A lone aspartate sat among the greasy loop residues of the binding site on this target, a Trm112 family protein from unclassified Nitrososphaerota. Facing it was a helical minibinder of 64 residues.

Target sequence: MNKKMIEILACPIDKHFPLELFELVSKGEVVSEGIIFCTKCSRFYPIIDEIPDMLPDELRDKNQHIEFLKKYKDDLPSKIVNEGLPWHL

Starting binder: NKKFLRLYAFIASSIRLIEYLEKNPEIKKEFEKYAEEEDLEGLIKIAAYAYDIDVEEAKKMFGV

All structures and binding effects here were predicted by computer, not measured at the bench. Each mutant was built from the best design so far, called the reference, and compared with it.

K2R/S13A changed two residues in helix 1: K2 grazed target D61, while S13 lay against target M54 and shared a backbone hydrogen bond with target A10. The prediction was affinity-preserving, and the reference stayed. Alanine kept both contacts, suggesting the serine hydroxyl was dispensable. R2 bonded to target D53 and the L59 backbone without evident gain.

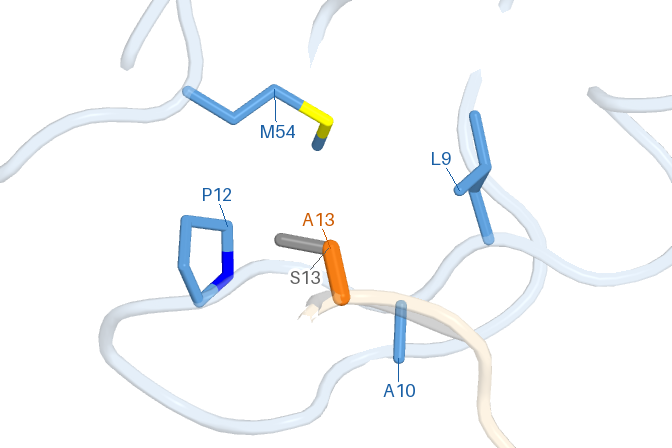
S13A beside target L9, A10, P12 and M54, with the old side chain gray, the new one orange and target residues blue. In every panel, a dashed line is a polar contact in that particular model; the text counts only contacts that most of the models share.

Y51Q/F62E replaced aromatics in helices 4 and 5 that rested on target I8 and M5, respectively. The modelled binder held the target less firmly. Q51 still reached target I8, but E62 hardly met M5, and binder I18 lost target K15. Polar side chains probably covered this oily helix poorly.

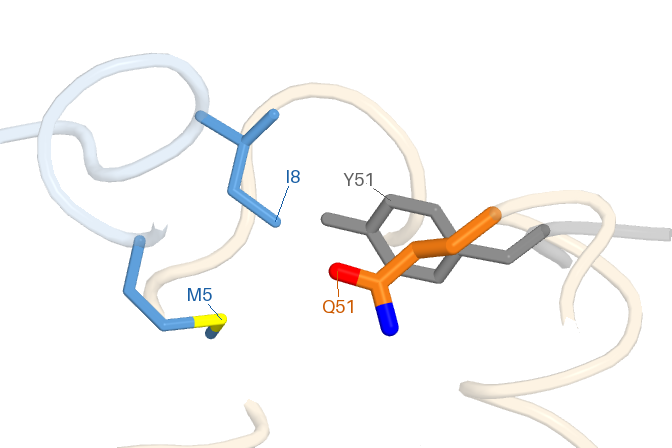
Y51Q near target M5 and I8.

K2H/L7W altered helix 1 where it skimmed target D61 and leaned on I51. The mutant was predicted to be neither stronger nor weaker, and was set aside. H2 met target L55 and the L59 backbone, while W7 stayed on target I51, its extra bulk apparently adding little.

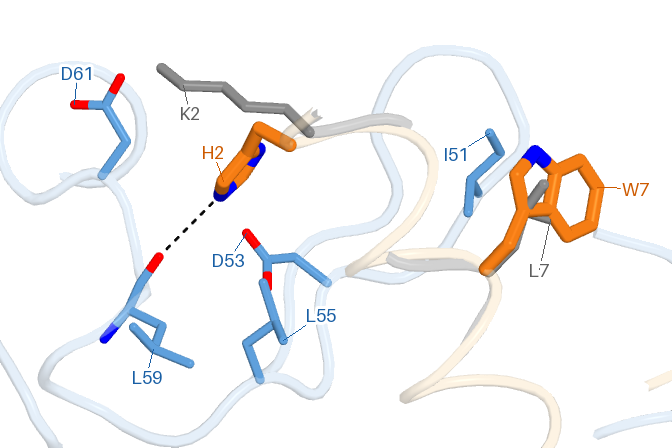
K2H and L7W with target I51, L55, L59 and D61.

L5P/S13V changed the helix 1 residues touching target L55, A10 and M54. The computed call was strongly unfavorable, and no reliable binding arrangement emerged. Proline may have disrupted the helix, or branched valine may have crowded the backbone bond to target A10.

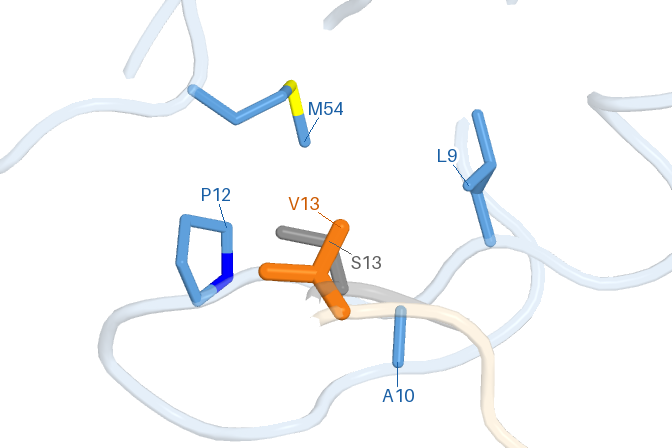
S13V among target L9, A10, P12 and M54.

In F10Y/I15R, the old phenylalanine nestled among target M1, M5, L9 and P52, while the helix 2 isoleucine touched target I8, A10 and F17. This swap gave a stronger predicted binder, which became the reference. Both new residues kept those partners, including the backbone bond to target I8; arginine's long hydrocarbon stem could plausibly stand in for isoleucine. Elsewhere, binder K2 gained the target L59 backbone and binder I18 lost target K15. These contacts did not clearly explain the gain.

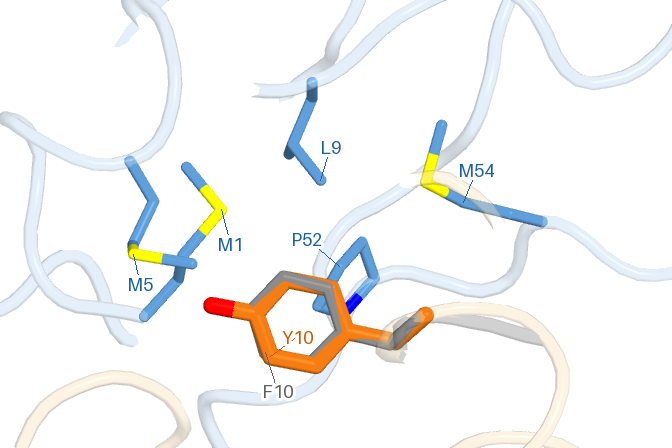
F10Y amid target M1, M5, L9, P52 and M54.

K3I/S14A replaced a helix 1 lysine lying on target I51 and a loop serine brushing target I8 and L9. Predicted binding was enhanced, and both replacements were carried forward. Neither new residue made much contact. Binder I18 regained target K15 and binder M61 reached target I8, while binder K2, R6 and R15 each lost a contact. The benefit may have come indirectly, from how the helices settled.

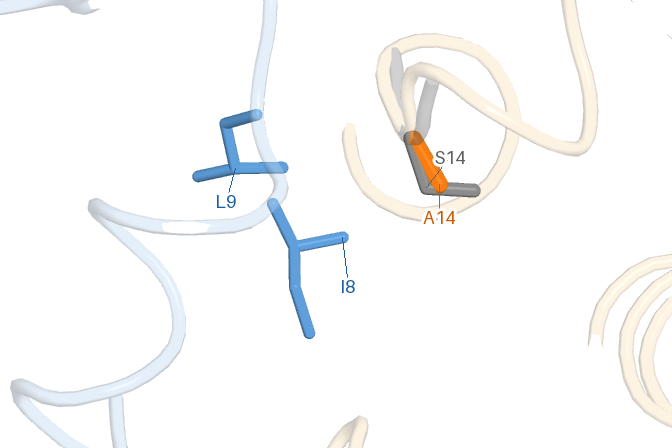
S14A beside target I8 and L9.

S13L/M61G changed the serine against target A10 and M54, and the helix 5 methionine spanning target M5 and I8. The prediction marked it as sharply affinity-lowering. The binder could not be placed with confidence. Leucine probably overfilled a tight space, while glycine removed a hydrophobic side chain and may have loosened its helix.

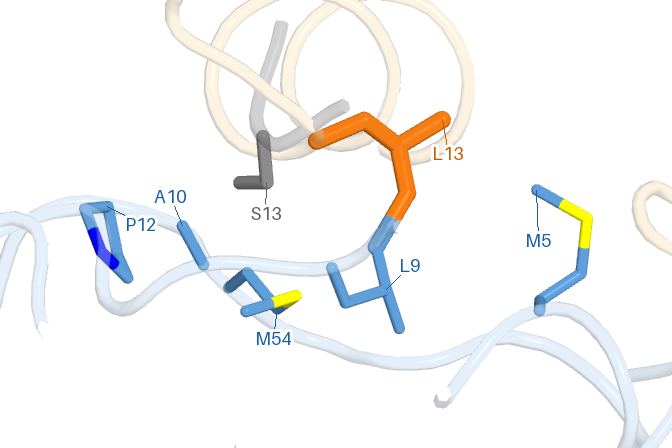
S13L near target L9, A10, P12 and M54.

I18V/M61Q altered that same methionine and the helix 2 isoleucine resting on target K15. In the model, the binder held on far less firmly. V18 scarcely reached target K15, and Q61 only skimmed target N2 and M5. Lost hydrophobic packing at either position could have been responsible.

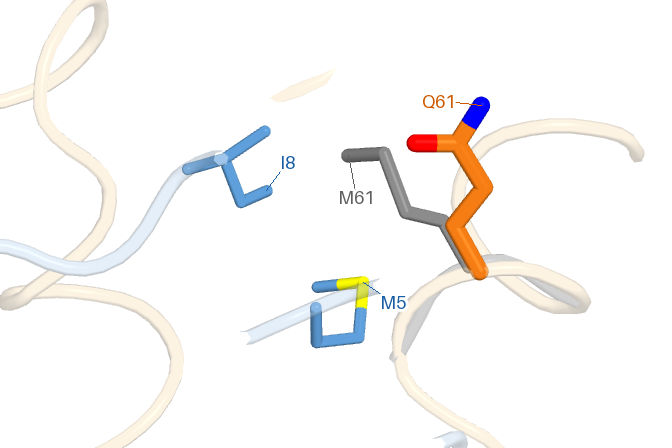
M61Q with target M5 and I8.

S13D/I18W replaced the serine at target A10 and M54 and the isoleucine at target K15. It was much the weaker binder by prediction, with no trustworthy docked structure. Burying a charge beside methionine would be costly, though the bulky tryptophan might also have interfered.

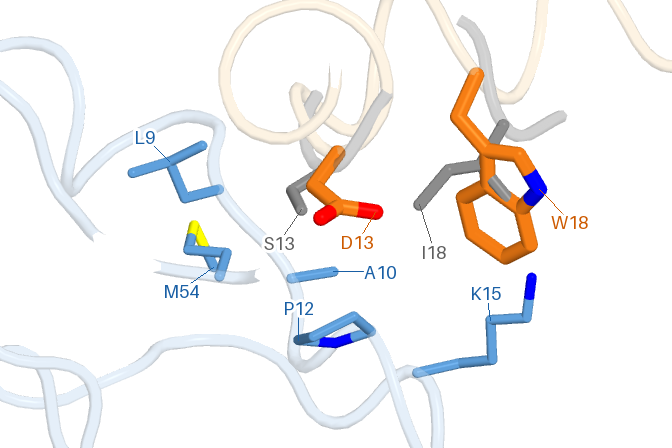
S13D and I18W with target A10, P12, K15 and M54.

K2R/I18M exchanged a lysine, by then salt-bridged to target D61, and the isoleucine on target K15. The computed verdict was favorable, making this the reference. R2 hydrogen-bonded to the target L59 backbone, and M18 settled against target A10. Flexible methionine may have fitted better, but the two contributions were not separated.

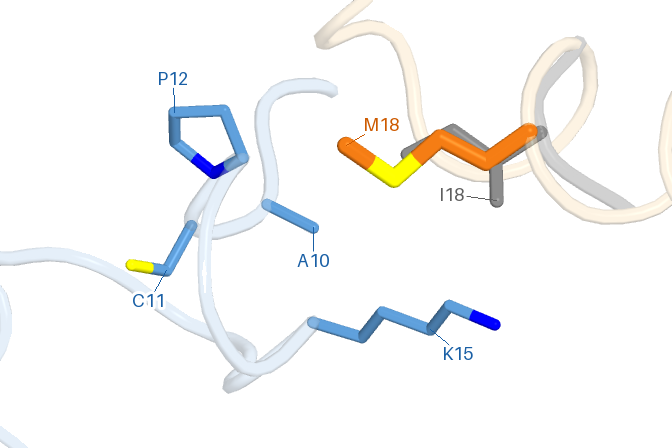
I18M beside target A10, C11, P12 and K15.

R2Y/R6Y removed two helix 1 arginines. R2 had bonded to target L59, while R6 had hydrogen-bonded to the target I48 and I51 backbones and lain against D53, the site's lone aspartate among hydrophobic neighbors. The binder ended up far weaker in the prediction. Y2 found no lasting partner, and Y6 touched target D53 and L55 without those hydrogen bonds, whose loss was the likely cost.

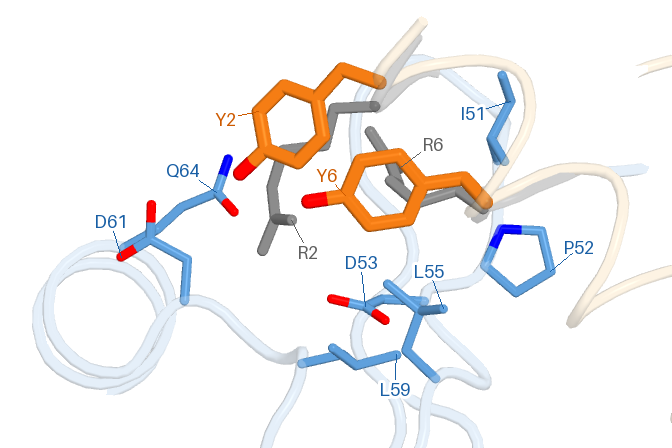
R2Y and R6Y near target I51, D53, L55 and L59.

R6S/E22I changed that same R6 and the helix 2 glutamate salt-bridged to target K15. Modelled binding was greatly reduced. Both new residues made only glancing contact: serine was presumably too short to bridge to the target backbone, and isoleucine could not pair with a charge.

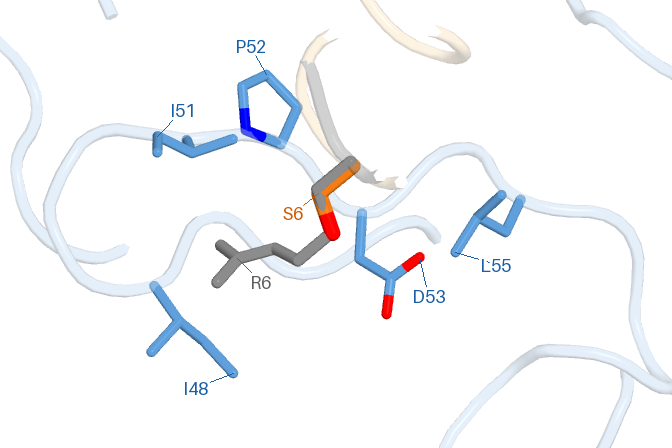
R6S with target I48, I51, P52, D53 and L55.

A9N/F62E replaced a helix 1 alanine tucked against target M54 and L55, and the phenylalanine on target M5. It was classed as strongly affinity-lowering in the prediction. N9 kept only target L55, E62 had no stable contact, and binder M61 lost target I8. Both hydrophobic patches seemed ill suited to polar groups.

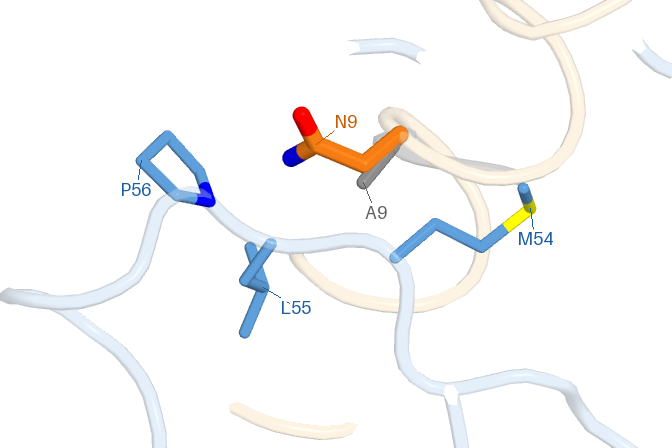
A9N beside target M54, L55 and P56.

K33R/L43V changed residues in helices 3 and 4 that had no persistent contact with the target. The binder was predicted to hold on about as firmly, so the reference stood. The new side chains also stayed clear of the target, probably explaining the indifference.

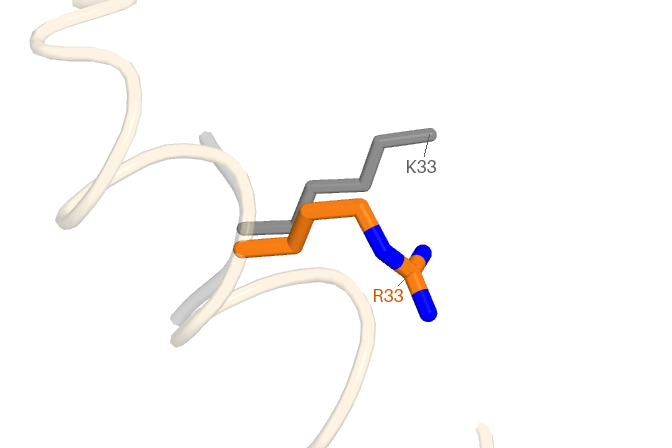
K33R, with no target residue near enough to draw.

L5W/Y51W enlarged the residues lying on target L55 and I8. This mutant was the weaker binder in the model. Each tryptophan kept its partner, but binder M61 lost target I8, hinting that added bulk disturbed neighboring packing.

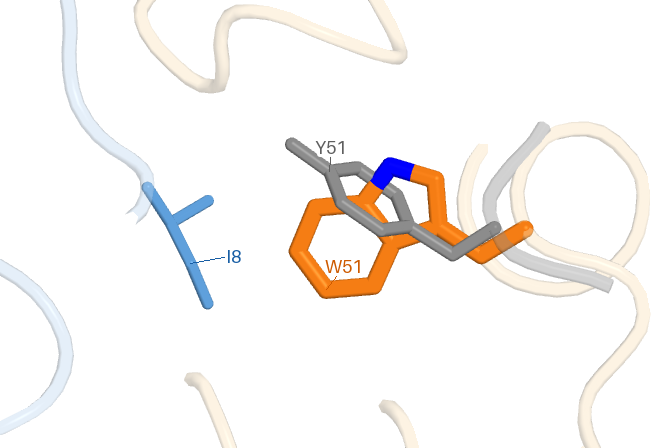
Y51W next to target I8.

R15S/F62M replaced the arginine covering target A10 and F17 and the phenylalanine on target M5. The computed call was unfavorable. S15 kept the backbone bond to target I8 and added another hydrogen bond there, yet lost target A10 and F17. M62 still touched target M5. The extra bond apparently could not repay the lost packing.

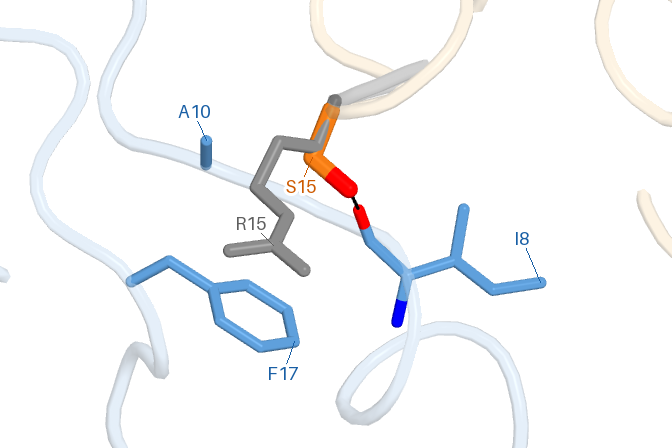
R15S with target I8, A10 and F17.

R6D/E22D reversed the charge of the arginine bonded to target I48 and I51, and shortened the glutamate paired with target K15. The result was a weaker predicted binder. D22 preserved its salt bridge, so the likelier culprit was D6, which lost the backbone bonds and put negative charge beside target D53.

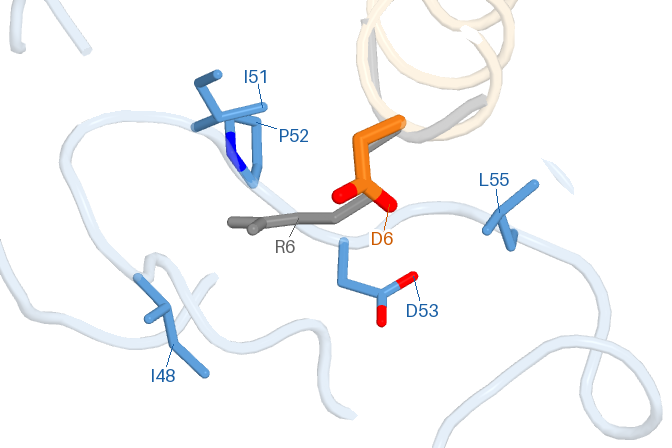
R6D near target I48, I51, P52, D53 and L55.

L7M/Y10F changed the leucine on target I51 and the tyrosine among target M1, M5, L9 and P52. Predicted binding was essentially unaltered, and the reference remained. Both positions kept their partners, though binder M61 lost target I8. The ring at position 10 seemed to matter more than its hydroxyl.

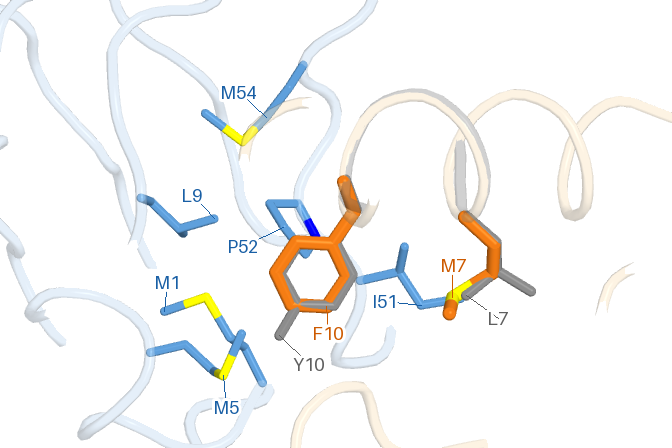
L7M and Y10F with target M1, M5, L9, I51 and P52.

R2K/L5M replaced the arginine bonded to target L59 and the leucine on target L55. It was predicted to be affinity-preserving and was not kept. Lysine paired with target D61 instead, and the new methionine stayed on target L55, apparently an even trade.

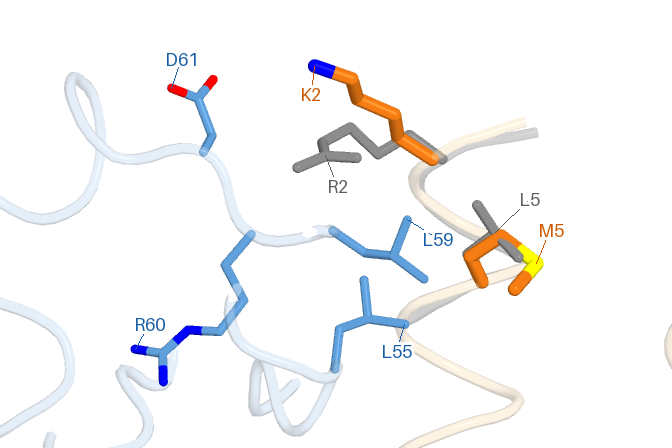
R2K and L5M beside target L55, L59, R60 and D61.

The best design carried K2R/K3I/F10Y/S14A/I15R/I18M. It was predicted to bind far better than the start, with a confidently modelled interface.

Final binder: NRIFLRLYAYIASARRLMEYLEKNPEIKKEFEKYAEEEDLEGLIKIAAYAYDIDVEEAKKMFGV

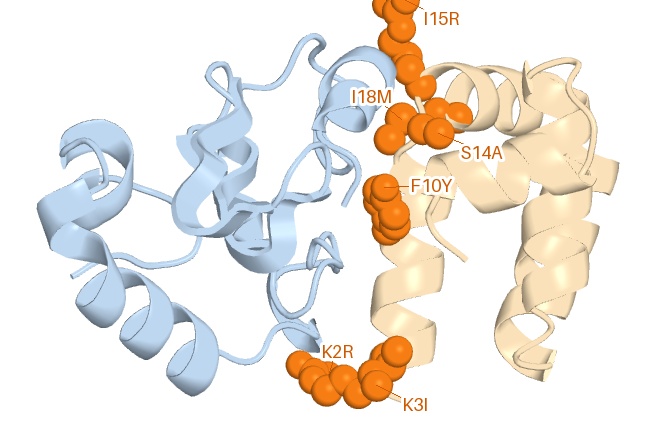
The final complex, with the target pale blue, the binder pale orange and side chains that differ from the start as orange spheres.

The predictions favored a largely hydrophobic binder face with a few well-placed charges, though paired replacements left each position's role an inference. On helix 1, that meant arginine at 6 to bond the target backbone beside D53, an aromatic ring at 10, small residues at 9 and 13 against target M54, and leucine or methionine at 5 and 7. Position 2 accepted lysine, arginine or histidine.

Beyond that helix, the models preferred a long side chain at 15 over target A10 and F17, methionine at 18, and an acid at 22 for target K15, with binder Y51, M61 and F62 covering target M5 and I8. They disfavored bulk or charge at 13, proline in helix 1, losing the arginine at 6, tryptophans at 5 and 51 together, and polar replacements at 9, 51, 61 or 62.